# A minibinder against a NO VEIN C-terminal domain-containing protein

The target is a Protein NO VEIN C-terminal domain-containing protein from Corynebacterium nuruki, possibly a single domain of it. All structures and binding effects here are computed, and none was measured.

Target sequence: MQPDPDRRLAVERFSVDVAMDYYRNRGWTVRELQKPFDLNCTRGSESLHVEVKGTAGMPGTVNLTPNEVDHAWKHRTDLFIVYDIRLQDNPDEGPDAPRYIGTFGVPVLIPGWRPDKSDISVRSLTYRVPWDQAEDLIDDASRTSAQS

Starting binder: MKLTKEEHLQAIKKVAEEAEKRGKLTEEDKRELRSHSALLLTWVVNPEQLEELLKEIIEVLGLGGLAKFFIAFLKEEMPKFYKAFMKVYEEEKK

In silico complex, binder last:
Amino acid sequence: MQPDPDRRLAVERFSVDVAMDYYRNRGWTVRELQKPFDLNCTRGSESLHVEVKGTAGMPGTVNLTPNEVDHAWKHRTDLFIVYDIRLQDNPDEGPDAPRYIGTFGVPVLIPGWRPDKSDISVRSLTYRVPWDQAEDLIDDASRTSAQS
Amino acid sequence: MKLTKEEHLQAIKKVAEEAEKRGKLTEEDKRELRSHSALLLTWVVNPEQLEELLKEIIEVLGLGGLAKFFIAFLKEEMPKFYKAFMKVYEEEKK
Repeated sequence: MQPDPDRRLAVERFSVDVAMDYYRNRGWTVRELQKPFDLNCTRGSESLHVEVKGTAGMPGTVNLTPNEVDHAWKHRTDLFIVYDIRLQDNPDEGPDAPRYIGTFGVPVLIPGWRPDKSDISVRSLTYRVPWDQAEDLIDDASRTSAQS
Repeated sequence: MKLTKEEHLQAIKKVAEEAEKRGKLTEEDKRELRSHSALLLTWVVNPEQLEELLKEIIEVLGLGGLAKFFIAFLKEEMPKFYKAFMKVYEEEKK
């Protein structure tokens, strides 16, 4: 993962722009969803959702949220990846101009993407604590107190 | 933001020229050629446009030494592209 927020933004912006051009060239009307990096494509009565992943690194793993995995099983979805993205300083210094822009990368596509559990590794977990099963430490001390 | 089609074509030429000066393709050369080639393909949606793109690449590289470096790259790294490129390249040599 790119630790610099300005570089992360530029990587994401470039990968989305490449994906948008790819689908528009193929006759899709493309709209970014509520987050700027997921696409809703329509063409006549067809609908297609696109998950876009960009990285400055070489081919490897991508991070998925549980919602992205669930969405890919519920809706027609492509996974569009742009890897090896390189950035340069933005020559345009307007007040809203991004610090960096992408100039490089390799687009690849998994059409009709259904993320198989065998291809997924758990990166981290959220544990919902059953607080009603927890004991106060005073309870433990009361049971095990020793007489001096 | 993104490079134009012509800028991608000129970048391929430049990488091939530098490779020719060195006498070999480096791993960096291969990364650059792969990126420009893959990004150029985003504009290609039918066989006619593919043939046009391949001819444009031949136009910037010529049919000699620069093209040989690009062909070696394609053969190793992008074999489907290689197959399509060689069909057009051999026809242009006639």

The 94-residue binder lays helix 2 across the target. Binder Glu28 and Glu32 form salt bridges with target Arg86, and binder Arg31 forms one with target Asp84. Binder Arg34, Ser35, Ala38 and Leu39 cover the target stretch from Phe104 to Pro107. Binder Thr42, Val44 and Val45 meet the target helix carrying Tyr22, Asn25 and Arg26, while binder Lys2 pairs with Asp21 on that helix.

Mutations always refer to the binder. Each design is built on and compared with the template, the best design so far.

## The scaffold and the interface edges

Design 1, E92K, is predicted to improve binding. Neither glutamate nor lysine at this helix 5 position makes lasting contact with the target, and binder Lys2 loses its packing against target Phe14, so the contacts do not explain the gain. This becomes the template.

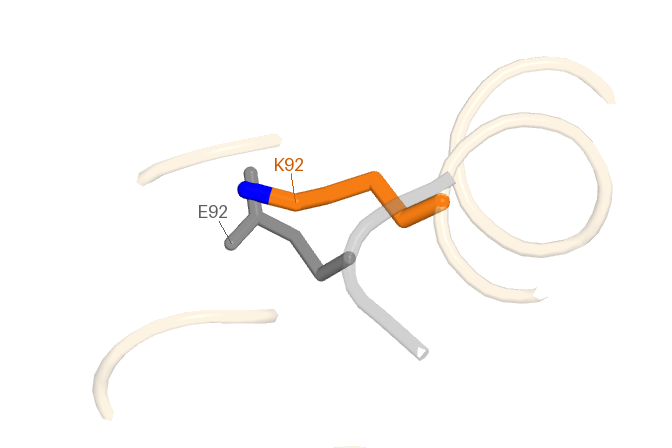
E92K, with no target residue near enough to draw; close-ups show old side chains in gray, new ones in orange and target residues in blue. The close-ups each come from a single predicted structure, whose polar contacts are dashed; the text goes by what most predictions agree on, which may be fewer bonds.

Design 2, W43F/V44P/L63F, ranks better. Binder Phe43 only grazes target Asn25, as tryptophan did, Pro44 keeps the backbone hydrogen bond to target Arg26, and position 63 stays off the interface. Binder Lys2 gains packing against target Phe14 and Val18. Proline may stiffen the loop, but no mutation can be credited alone. All three carry forward.

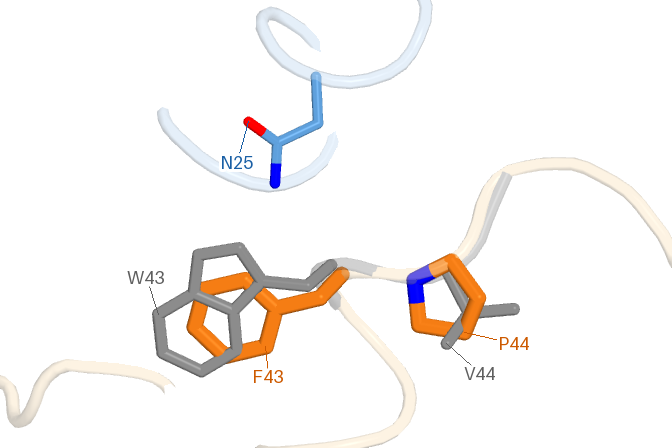
V44P and W43F beside target Asn25.

Design 3, M1K/R31D/E32I, is predicted to impair binding severely. Binder residue 1 keeps a backbone hydrogen bond to target Gly102, and Ile32 rests on target Phe104 as glutamate does in the template. The clearest change is at binder position 31, where the salt bridge to target Asp84 gives way to neighboring negative charges, a plausible source of the loss.

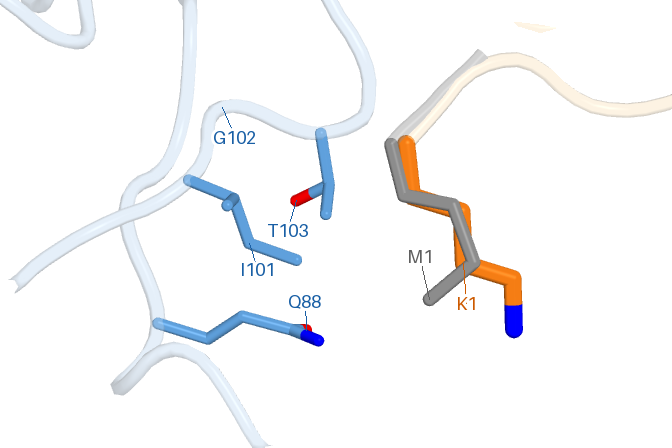
M1K with target Gln88, Ile101, Gly102 and Thr103.

Design 4, L9K/E77D, is favored by the calculation. These positions, in helices 1 and 4, have no persistent target contact before or after, so the interface offers no explanation. Both mutations join the template.

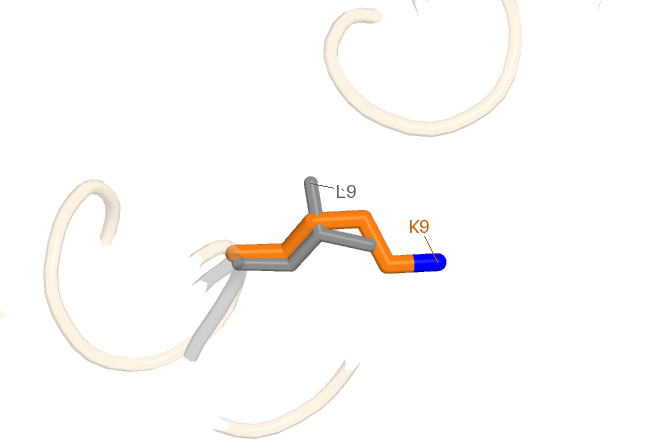
L9K, with no target residue within drawing range.

## The end of helix 2 and the N-terminus

Design 5, T42Y, ranks far worse. In the template, binder Thr42 sits against target Tyr22 while its backbone hydrogen-bonds to target Asn25 and Arg26. With tyrosine, the complex cannot be modelled reliably. The ring is probably too large for this close approach.

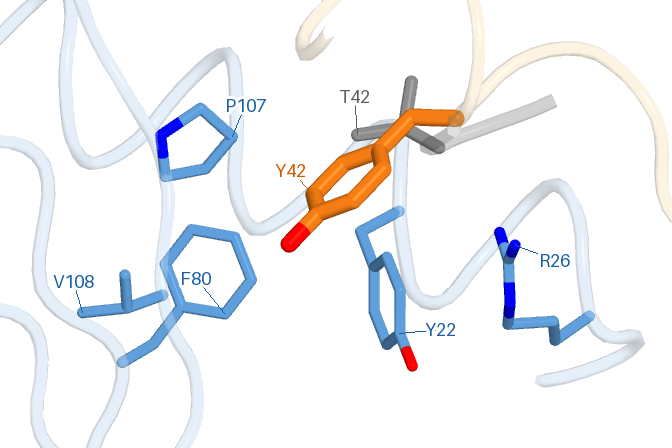
T42Y among target Tyr22, Arg26, Phe80, Pro107 and Val108.

Design 6, T42D/V45G, is predicted to be very damaging. Binder Asp42 retains threonine's contacts, but Gly45 gives up most of valine's packing against target Asn25 and Arg26. New contacts from binder Leu39 to target Phe104 and from the binder Leu41 backbone to target Arg26 do not compensate. Lost packing, a partly buried carboxylate or both could be responsible.

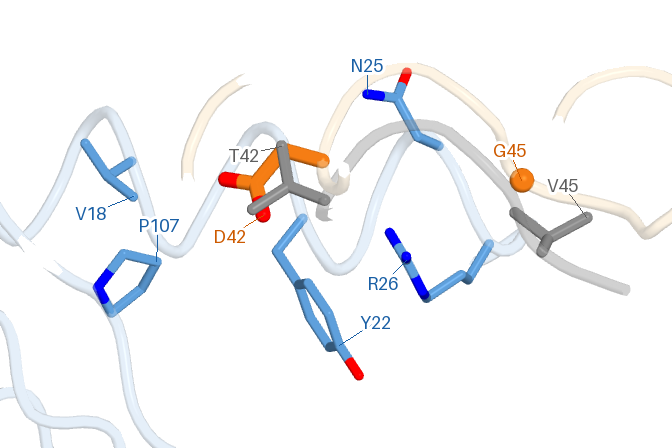
T42D and V45G with target Val18, Tyr22, Asn25, Arg26 and Pro107.

Design 7, M1Q/E28Y, is strongly disfavored. Binder Gln1 keeps the backbone bond to target Gly102 but loses the nonpolar contact that methionine now makes with target Ile101. Binder Tyr28 lies against target Arg86 and hydrogen-bonds to it, replacing a salt bridge with a neutral interaction. Either exchange may be costly.

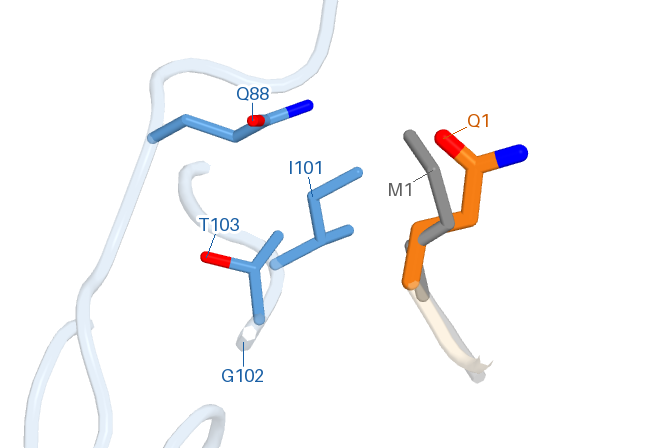
M1Q near target Gln88, Ile101, Gly102 and Thr103.

Design 8, E32L/A38V/F43D, ranks far below the template. No dependable binding pose emerges, so the new contacts are unknown. Binder Ala38 normally fits against target Val106 and Pro107, where branched valine could crowd the helix. Changing the Phe104 contact at binder position 32 and putting a charge at position 43 may also matter.

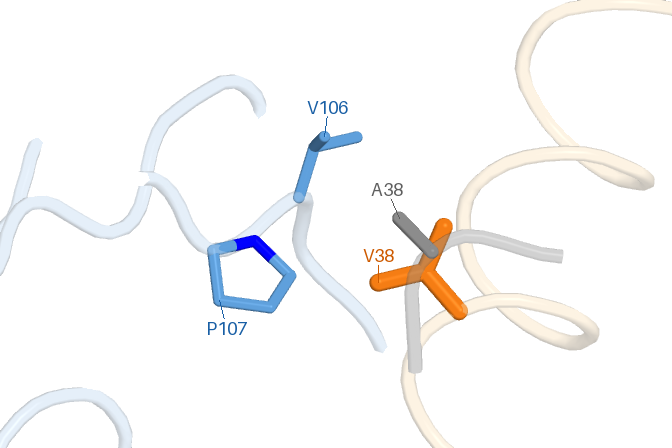
A38V facing target Val106 and Pro107.

Design 9, M1T/V45Y, is predicted to impair binding. Binder Thr1 holds the backbone bond to target Gly102 but no longer packs against Ile101. Binder Tyr45 contacts target Arg26 but loses Asn25, while the binder Leu41 backbone gains a bond to Arg26. Reduced packing at either site could explain the decline.

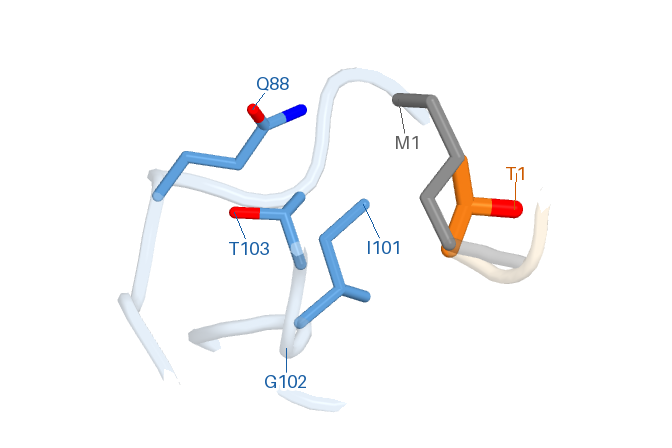
M1T beside target Gln88, Ile101, Gly102 and Thr103.

## Around target Asp84, Arg86 and Phe104

Design 10, R31Q, ranks much worse. Binder Arg31 bridges to target Asp84 despite lying near the positive target Arg86. Glutamine removes that like-charge pairing and hydrogen-bonds to Arg86, but forfeits the salt bridge. This single mutation suggests that the bridge is worth more than both apparent benefits.

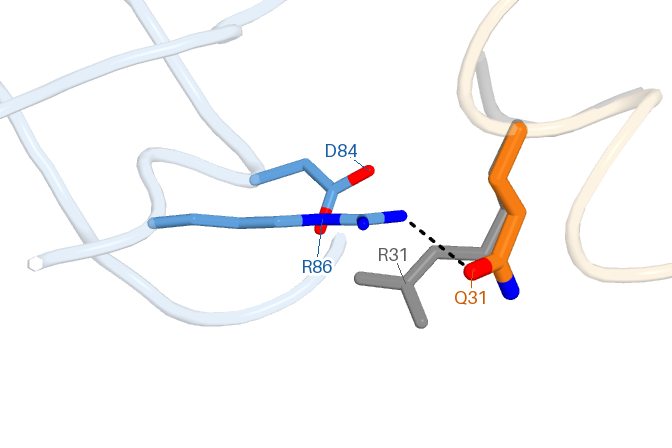
R31Q with target Asp84 and Arg86.

Design 11, R31D, is predicted to be highly damaging, and its placement on the target is uncertain. Aspartate might seem a partner for target Arg86, but it is short and would probably be repelled by target Asp84. This mutation alone could account for the outcome of design 3.

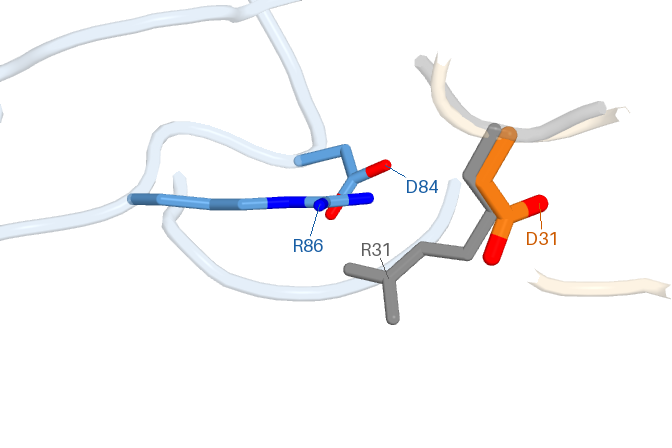
R31D near target Asp84 and Arg86.

Design 12, E28P/E32Q, is heavily disfavored by the calculation. Binder Pro28 loses the salt bridge to target Arg86, Gln32 only brushes target Phe104, and binder Lys2 slips off target Asp17. Removing both negative charges near Arg86 is a likely cost, and proline may also disturb helix 2.

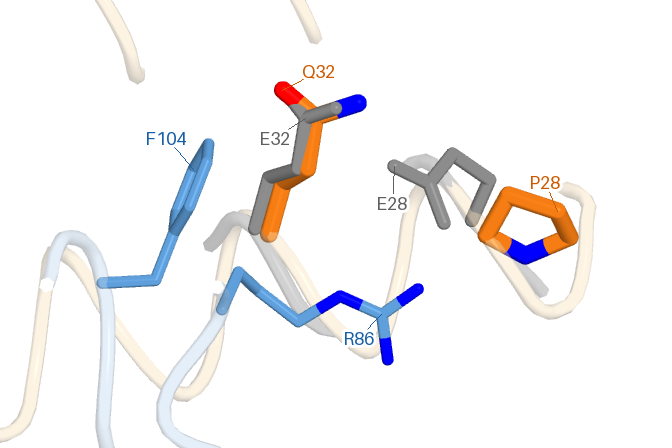
E28P and E32Q with target Arg86 and Phe104.

Design 13, K2V/E28T/S35M, ranks far worse and yields no trustworthy pose. It removes the binder charges that pair with target Asp21 and Arg86. It also puts a long methionine where small binder Ser35 rests on target Phe104 and hydrogen-bonds to the target Gly105 backbone. These effects cannot be separated.

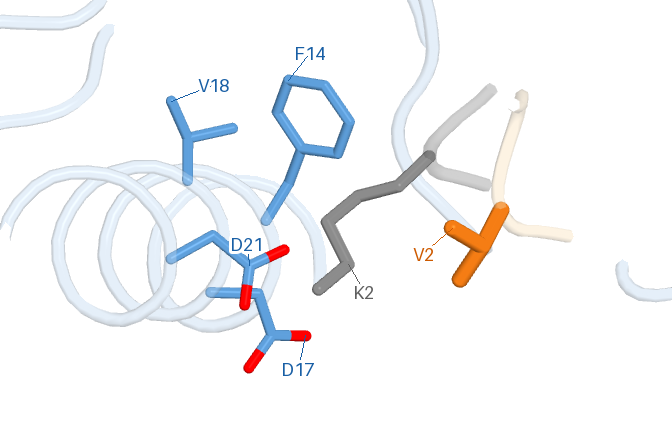
K2V laid onto the template's pose, with target Phe14, Asp17, Val18 and Asp21.

Design 14, E32P/A38G/F43Y, is predicted to impair binding greatly. Binder Pro32 still meets target Phe104, and Tyr43 remains marginal to target Asn25. However, binder Gly38 loses target Val106 and scarcely reaches Pro107, and the bridge from binder Glu28 to target Arg86 disappears. Proline and glycine both tend to destabilize helices, which may compound these losses.

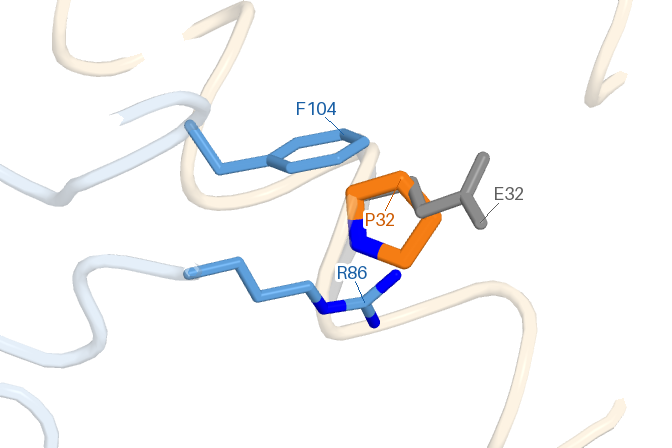
E32P beside target Arg86 and Phe104.

## Along the binding face of helix 2

Design 15, H36F/L39Y/L41Y, ranks well below the template, by a large margin, and has no reliable docked arrangement. In the template, binder His36 lies against target Phe104, Leu39 against target Val18 and Pro107, and Leu41 at the fringe of target Arg26. The larger aromatic side chains may together keep the helix from seating.

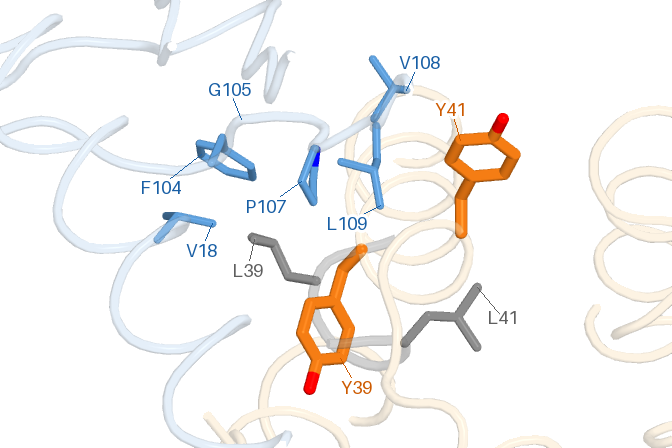
L39Y and L41Y laid onto the template's pose, with target Val18, Phe104, Gly105, Pro107, Val108 and Leu109.

Design 16, M1T/R34V/L39E, is strongly disfavored, again without a credible pose. Binder Glu39 would bring a charge against nonpolar target Val18 and Pro107. Shortening binder Met1 and Arg34 could also sacrifice their packing against target Ile101 and Val106, respectively, so the cause remains open.

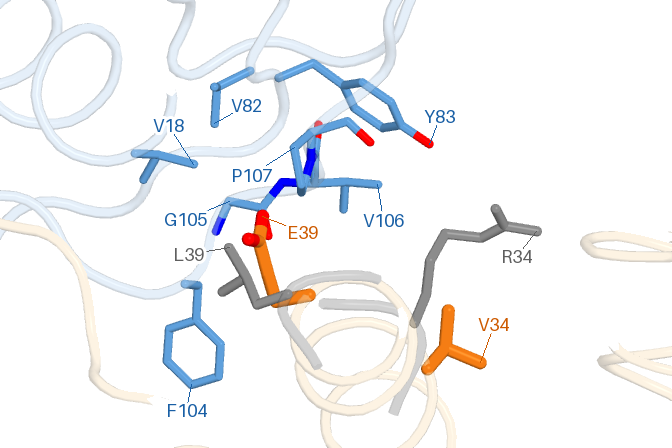
R34V and L39E laid onto the template's pose, with target Val18, Val82, Tyr83 and Phe104 through Pro107.

Design 17, L39W, ranks worse. Tryptophan keeps leucine's contacts with target Val18 and Pro107, reaches target Phe14 and hydrogen-bonds to the backbone of target Phe104 and Gly105. Elsewhere, binder Lys2 loses target Asp17, binder His36 loses target Phe104, and binder Thr42 loses its bond to target Asn25. The ring seems to gain local contacts at the expense of the wider fit.

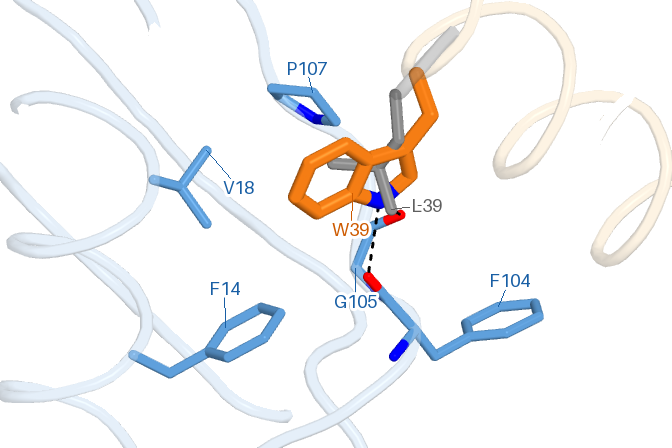
L39W among target Phe14, Val18, Phe104, Gly105 and Pro107.

Design 18, R31N, is predicted to be very damaging. Asparagine hardly reaches target Asp84 or Arg86, and binder His36 loses its contact with target Phe104. As with glutamine and aspartate, the likely problem is the absence of a long, positive partner for Asp84.

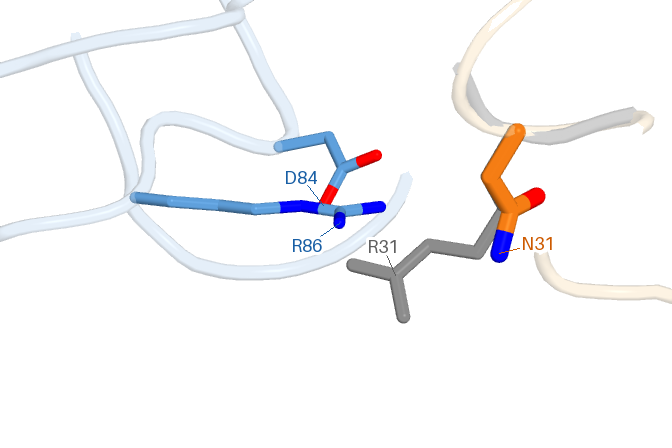
R31N with target Asp84 and Arg86.

## What the predictions favor

The best overall is design 4, carrying L9K/W43F/V44P/L63F/E77D/E92K. It ranks far better than the start, and its interface is predicted with confidence.

Final binder: MKLTKEEHKQAIKKVAEEAEKRGKLTEEDKRELRSHSALLLTFPVNPEQLEELLKEIIEVLGFGGLAKFFIAFLKEDMPKFYKAFMKVYEEKKK

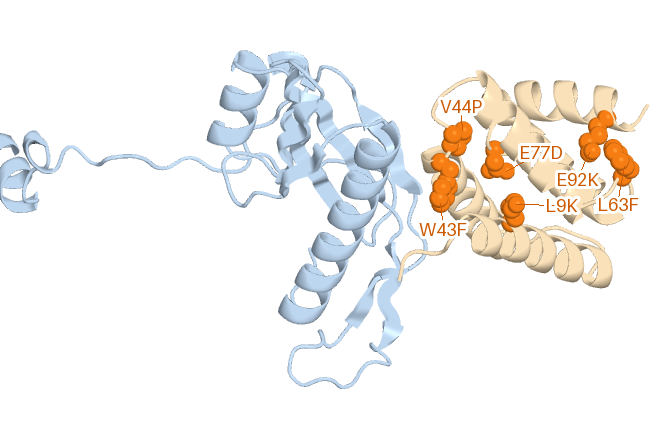
The final complex, with the target pale blue, the binder pale orange and side chains that differ from the start as orange spheres.

The predicted gains come from mutations outside the interface or at its edge, and the contacts explain them poorly. Within the interface, single mutations give the firmest guidance. The predictions favor arginine at binder position 31 to pair with target Asp84, threonine over a bulky ring at 42 against target Tyr22, and leucine over tryptophan at 39 against target Val18 and Pro107.

Combined mutations give weaker support for keeping the other binder contacts. These are a negative Glu28 for target Arg86, a positive Lys2 for target Asp21, and small Ser35 and Ala38 against target Phe104 through Pro107. They also include Glu32 beside target Phe104, nonpolar Met1 against target Ile101, and Val45 against target Asn25 and Arg26.

The calculations argue against neutral or acidic residues at position 31, added bulk or buried charge on the close-fitting face of helix 2, and proline or glycine within that helix.